Editing a helical minibinder against a phosphoesterase

The starting design is a 92-residue minibinder that lays its second helix across a phosphoesterase from Alteromonadales, with support from its first and third helices. All structures and binding effects described here are computed, not measured.

Target sequence: MLFIADIHGSLPALESALRWQKKLQASTLVILGDVLNHGPRNPLPAGYDPQGVAALLNQRADNIIAIRGNCDSEVDQMLCDFPLLAEYNWLVLNGRRLCLTHGHLLGPNNLPPLKAGEGIAYGHTHLPIAQWQEDRLHFNPGSISSPKGGNVPSFGHFDGNDFSVIDFDGNTLASASWNNA

Starting design: SEAEKIRALAKEALEYMKENMDKMTPEEMNDMTMIGQLLFDFAKEMEELIAAGNGEEILAQMAQVKKDAEEVKAMFESFKKRFKKSKKERGL

Predicted complex (target, then binder):
């Protein structure tokens, strides 16, 4: 399972993430929002091509789980063959829930009801994290296109046991065990 | 309200895209996508500002969002003229 966030319409960034998805044999792509839109207050990412990004994602729409970011609208949904406007969603991994959200509504400072051993996966901040806090997992894959806080571009990976944030050189930036929390 | 006007324009842009996207070049699609995205962004921003209150700083930000939305409205009208000409030249 590969987690990406904050694509902001960057075609080269998406192409690089999909090459890593293939290398890691991750069958499911989870997109934590801000798919095509850069936002009016942000600089354009390198290789901004929302039609190209949508076309590439649509080739694998049946393997995508996406949620709405703060920049996503009905225009972005019209271009994509997979639903992307849900405000949040839930995965059940090894019998425990992981909340999928962008982080602009629900997030680390506005948690949904979580039990100990459950977690939240979010984007929005463009800052990578994989950490247990008060027995809840906090996971952010960072941005594949527009990293912040001096970080490099990154993506997330769940291998069935561990959550990892990985840069495009293959270095692990953060890691947390899901099964041994 | 100003938010309702921007939202209505955003929805108009979306309907224009739905009716015409199959006849757009990739470049035209990206241009119109950006126009539509900006209008939905500014509608949302105006709605949030209205909800935040009517203080002096909030009203100044609302005036700026209104100005930005008017610029995008002009871009949308210009796009529609260019696209009609482009379709005609391509026999569409």
């Amino acid at each position: 399972m590969l987690f990406i966030a904050d694509i902001h319409g960057s075609l080269p960034a998406l192409e690089s993430a999909l090459r890593w998805q293939k290398k890691l044999q991750a069958s499911t792509l989870v997109i934590l929002g801000d798919v095509l839109n850069h936002g009016p207050r942000n600089p354009l990412p390198a290789g901004y091509d929302p039609q190209g990004v949508a076309a590439l994602l649509n080739q694998r729409a049946d393997n995508i789980i996406a949620i709405r970011g703060n920049c996503d609208s009905e225009v972005d949904q019209m271009l994509c063959d997979f639903p992307l406007l849900a405000e949040y969603n839930w995965l059940v991994l090894n019998g425990r829930r992981l909340c999928l959200t962008h982080g602009h509504l629900l997030g680390p400072n506005n948690l949904p009801p979580l039990k100990a051993g459950e977690g939240i996966a979010y984007g929005h901040t463009h800052l990578p994290i994989a950490q247990w806090q008060e027995d809840r997992l906090h996971f952010n894959p960072g941005s594949i296109s527009s990293p912040k806080g001096g970080n490099v571009p990154s993506f997330g990976h769940f291998d069935g046991n561990d959550f990892s944030v990985i840069d495009f050189d293959g270095n692990t930036l953060a890691s947390a065990s899901w099964n041994n929390a | 309200s100003e938010a309702e006007k921007i939202r209505a324009l955003a929805k108009e842009a979306l309907e224009y895209m739905k009716e015409n996207m199959d006849k757009m070049t990739p470049e035209e699609m990206n241009d119109m996508t950006m126009i539509g995205q900006l209008l939905f962004d500014f509608a949302k921003e105006m709605e949030e500002l209205i909800a935040a209150g009517n203080g002096e700083e909030i009203l100044a930000q609302m005036a700026q969002v209104k100005k930005d939305a008017e610029e995008v409205k002009a871009m949308f009208e210009s796009f529609k003229k260019r696209f009609k000409k482009s379709k005609k030249e391509r026999g569409l």

The binder's first helix rests on the target's Glu74, Val75 and Met78. The second runs from the target's Pro50 and Gln51, past Asp76, to a loop carrying Asn37, Pro40 and Arg41. That arginine forms salt bridges with the binder's Glu45 and, from the third helix, Asp68. Each design is made from, and compared with, the best so far, called the parent sequence.

Design 1. Q37E/F42Q is predicted to bind more weakly. In the middle of the second helix, the binder's Gln37 hydrogen-bonds to the target's Tyr48 and Asp76. Glutamate bonds to the target's Asn37 and Ser73 instead, but brings a negative charge close to Asp76. Replacing the binder's Phe42 also removes its packing against the target's Pro40. Either repulsion or lost packing could be responsible, and the parent sequence stays.

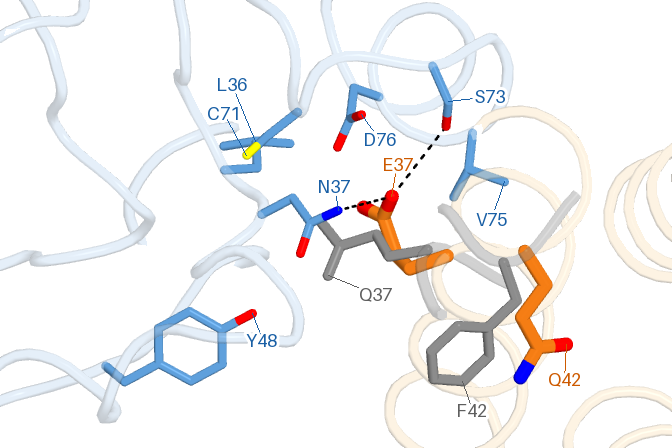
Q37E/F42Q, with old side chains in gray, new ones in orange and target residues, including Asn37, Tyr48, Ser73 and Asp76, in blue. Dashes in these pictures mark polar contacts in a single prediction; some don't hold up in repeat predictions, and the text doesn't count them.

Design 2. With Q37R, the modelled interface improves. Arginine gives up the hydrogen bond to the target's Tyr48, but forms a salt bridge with Asp76 and adds packing against Pro50 and Val75. A long side chain with a positive tip plausibly suits an acid surrounded by nonpolar groups. This becomes the parent sequence.

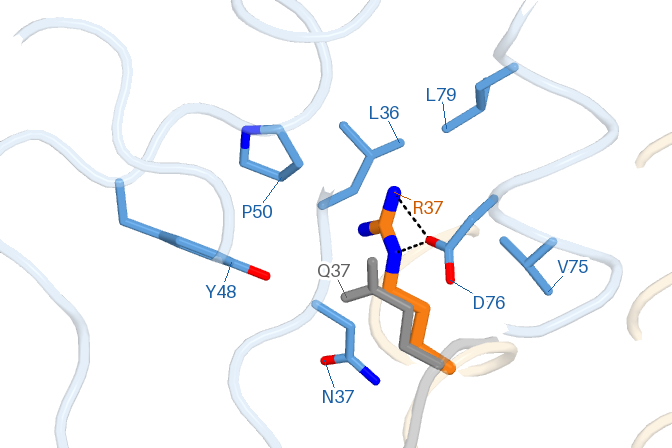
Q37R among the target's Asn37, Pro50, Val75 and Asp76.

Design 3. R37H/V65T is predicted to bind more tightly still. Histidine trades the salt bridge for a hydrogen bond to the target's Asp76, and its ring lies against Leu36, Asn37 and Val75, suggesting that a compact donor can serve here without a full charge. In the binder's third helix, residue 65 only grazes the target's Arg41, whether valine or threonine. The contacts point toward histidine, but the edits are not tested apart. Both enter the parent sequence.

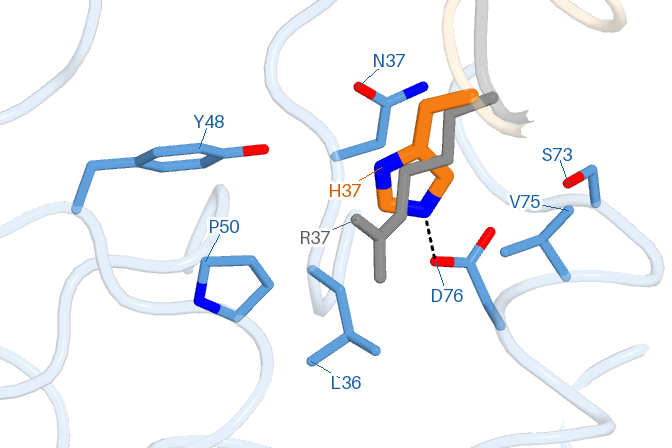
R37H with the target's Leu36, Asn37, Val75 and Asp76.

Design 4. M17F/D41S leaves predicted binding about the same. In the first helix, phenylalanine keeps methionine's contact with the target's Met78 and adds Leu79. Serine, like the binder's original Asp41, hydrogen-bonds to the target's Asn37 and touches Pro40, so the negative charge seems dispensable. Neither edit is kept.

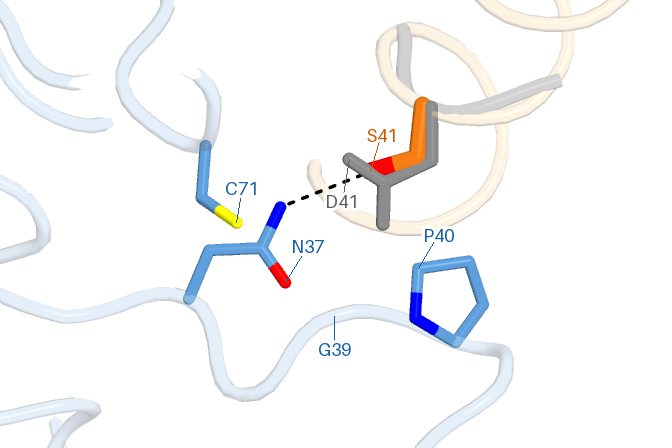
D41S beside the target's Asn37, Gly39 and Pro40.

Design 5. G36A makes no clear difference to the modelled interface. The binder's Gly36, in the second helix, hardly reaches the target's Val75, whereas alanine sits against it. There appears to be room for a methyl group but little reward, and glycine stays.

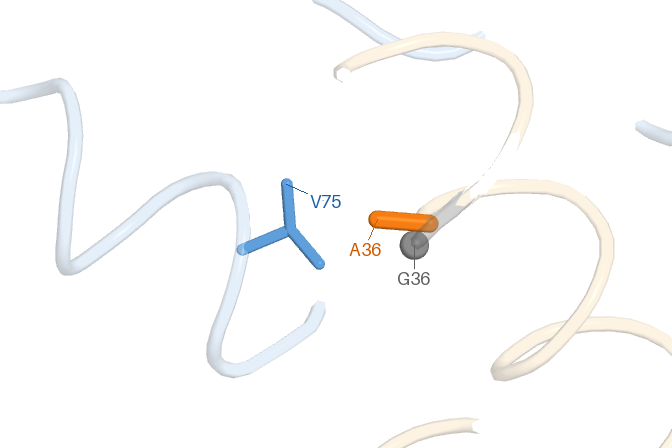
G36A next to the target's Val75.

Design 6. L14H is expected to be a weaker binder. The binder's Leu14 nestles against the target's Glu74, Val75 and Met78, while histidine loses Val75. A flat, polar ring probably fits this largely greasy patch less well than a branched aliphatic chain. Leucine is retained.

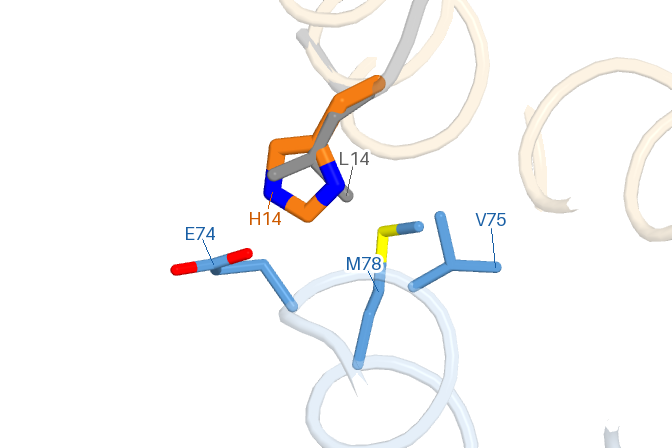
L14H facing the target's Glu74, Val75 and Met78.

Design 7. M29T/F40G is about as likely to bind as the parent sequence, by the model. Early in the second helix, Met29 only brushes the target's Gln51, Met78 and Leu79, and threonine settles against Gln51. Glycine gives up all the packing of the binder's Phe40 on the target's Ser73, Glu74 and Val75. The contacts do not explain why this costs so little, though gains elsewhere might compensate. Neither edit is adopted.

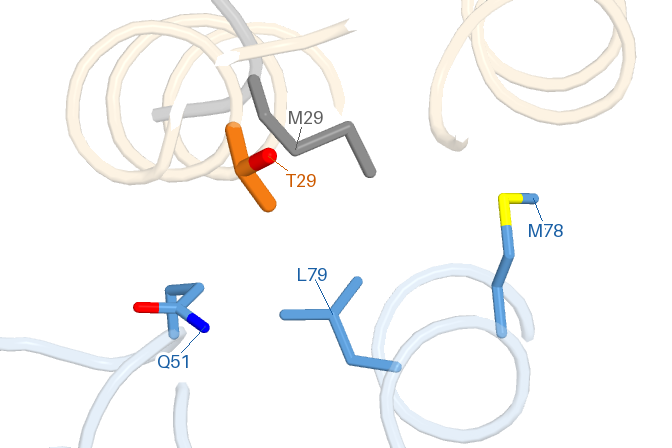
M29T near the target's Gln51, Met78 and Leu79.

Design 8. With M17E, predicted binding is essentially unchanged. Glutamate touches the target's Met78 just as methionine does. Since phenylalanine is also tolerated in design 4, this binder position seems fairly indifferent to chemistry. The parent sequence stands.

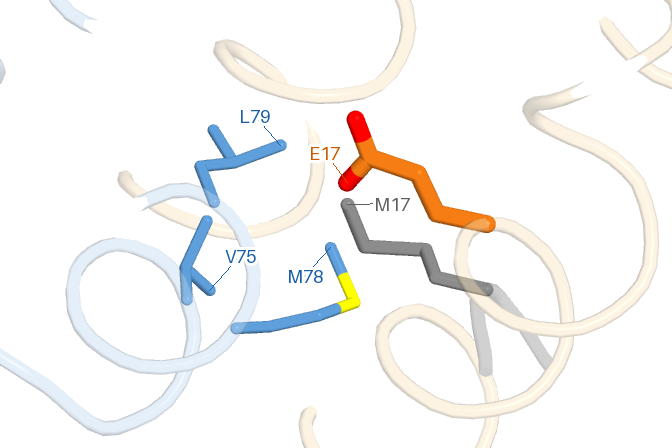
M17E alongside the target's Val75, Met78 and Leu79.

Design 9. T33I/D41G is predicted to bind neither better nor worse. Isoleucine exchanges the hydrogen bond from the binder's Thr33 to the target's Gln51 for packing on Pro50, Gln51 and Leu79. Glycine loses the bond to the target's Asn37 and most of the contact with Pro40. The edits may offset each other, or both may matter little, and neither is carried forward.

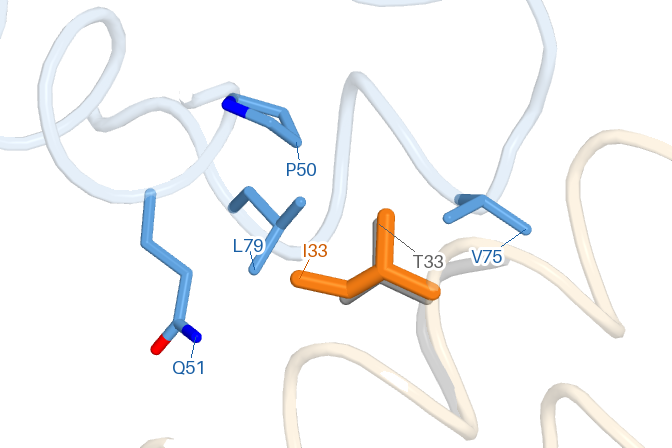
T33I with the target's Pro50, Gln51 and Leu79.

Design 10. With D41E, the modelled interface deteriorates. Glutamate still touches the target's Pro40 but no longer hydrogen-bonds to Asn37. Glycine lacks that bond too in design 9, so the trouble may lie in fitting a longer charged side chain against this loop. Aspartate stays.

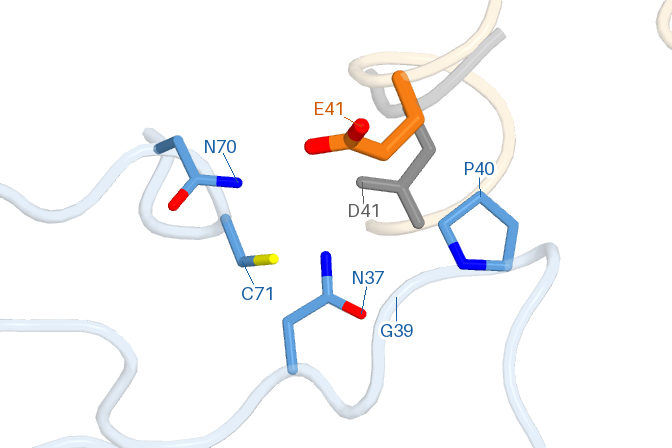
D41E by the target's Asn37, Gly39 and Pro40.

Design 11. M29I/T33F is predicted to bind worse. Isoleucine firms up methionine's faint contacts with the target's Gln51 and Leu79. Phenylalanine drops threonine's hydrogen bond and spreads over the target's Leu36, Asn37, Pro50, Val75, Asp76 and Leu79, while the binder's His37 loses Leu36. The ring may intrude on histidine's site and cover Asp76 with a group that cannot hydrogen-bond to it, although M29I could contribute. Both edits are discarded.

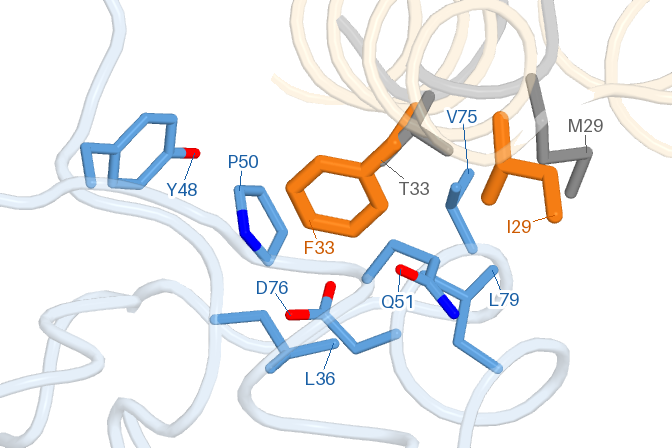
M29I/T33F amid the target's Leu36, Pro50, Gln51, Asp76 and Leu79.

Design 12. D41W is less likely to bind, by the model. Tryptophan lies against the target's Gly39, Pro40 and Cys71 but loses the hydrogen bond to Asn37. One helical turn away, the binder's His37 loses its bond to Asp76 and its packing on Leu36 and Val75. The bulk apparently unseats this neighbour, and the parent sequence is kept.

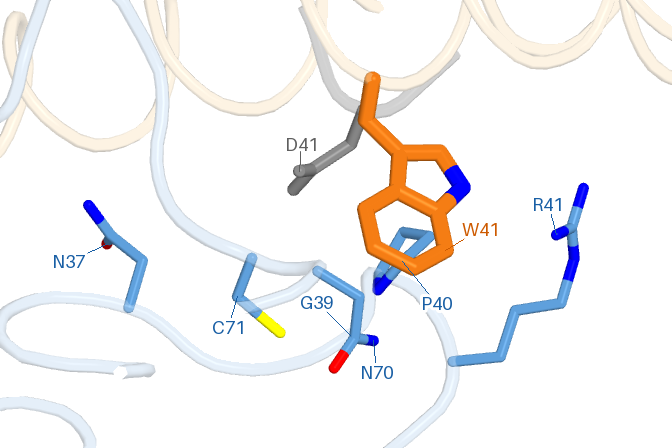
D41W against the target's Gly39, Pro40 and Cys71.

Design 13. L14Y/D41G is expected to bind more weakly. Like histidine at binder position 14, tyrosine keeps the target's Glu74 and Met78 but misses Val75, and the binder's Lys18 also leaves Met78. Glycine again gives up the bond to the target's Asn37. Because D41G is tolerated in design 9, tyrosine is the likelier cause. Neither edit is retained.

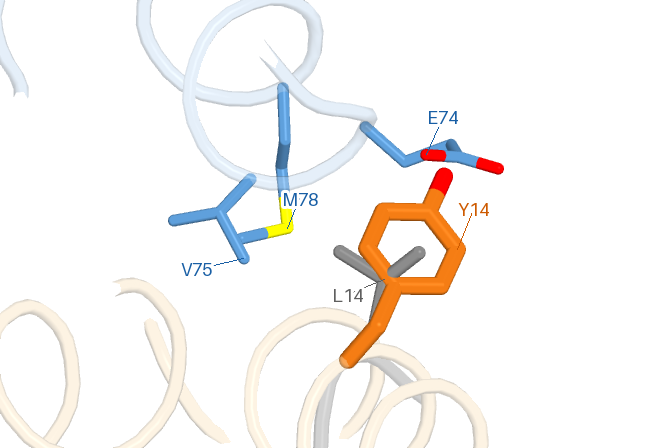
L14Y opposite the target's Glu74, Val75 and Met78.

Design 14. D68E has no appreciable effect on predicted binding. Either acid reaches from the third helix to form a salt bridge with the target's Arg41, whose flexibility presumably absorbs the extra length. The parent sequence keeps aspartate.

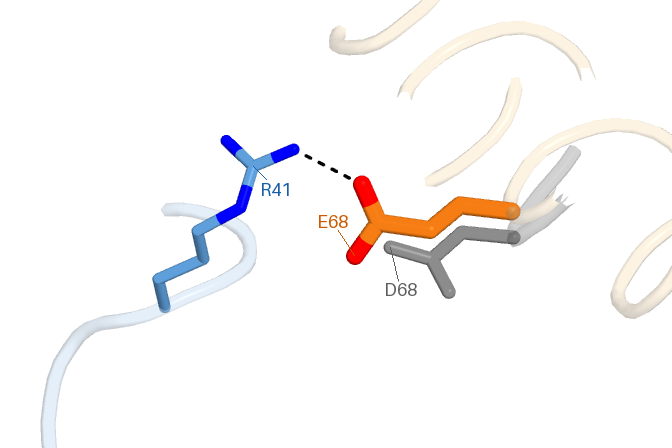
D68E with the target's Arg41.

Design 15. T33N/G36W is predicted to bind far more weakly. Asparagine touches the target's Val75 instead of bonding to Gln51, and tryptophan presses on Ser73 and Val75 where glycine scarcely made contact. The binder's Leu14 loses all its packing on Glu74, Val75 and Met78. Tryptophan plausibly wedges the first helix away from that patch, though its effect cannot be separated from asparagine's. Both edits are dropped.

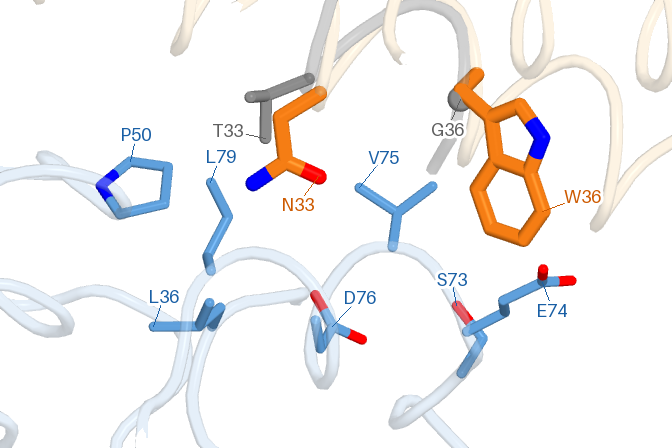
T33N/G36W near the target's Ser73, Glu74 and Val75.

The best overall is design 3, which differs from the start by Q37H/V65T. It is predicted to bind better than the starting design, and its interface is modelled with confidence.

Final design: SEAEKIRALAKEALEYMKENMDKMTPEEMNDMTMIGHLLFDFAKEMEELIAAGNGEEILAQMAQTKKDAEEVKAMFESFKKRFKKSKKERGL

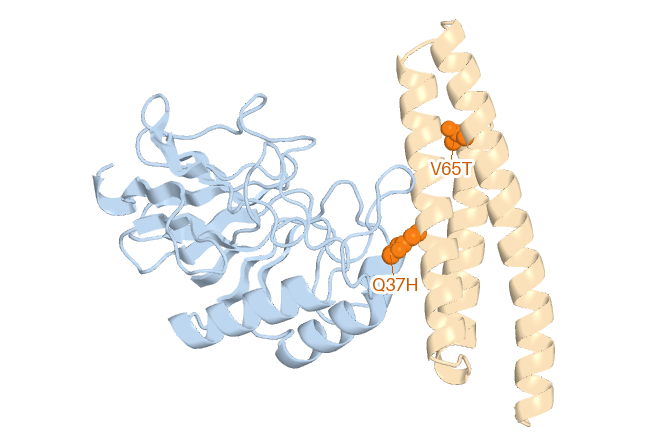
The final complex, with the target in pale blue, the binder in pale orange and the changed side chains, His37 and Thr65, as orange spheres.

For this target, the predictions favor two binder anchors. Position 37 wants a hydrogen-bond donor that meets the target's Asp76 while packing on Val75, as arginine and histidine do; an acid there looks unsuitable. Position 14 wants leucine's aliphatic fit against the target's Val75 and Met78, rather than a polar ring.

Around these anchors, the predictions favor modest side chains: glycine or alanine at binder position 36, threonine or isoleucine at 33, and nothing larger than aspartate at 41. Every design with a bulky aromatic at one of these positions is predicted to bind worse, even when the ring adds contacts. Position 17 is permissive, and either acid serves at 68. The binder's Phe42 on the target's Pro40 and Glu45 on Arg41 are reasonable to keep, though neither is tested alone. Above all, the predictions argue against added bulk that disturbs the binder's His37 or Leu14.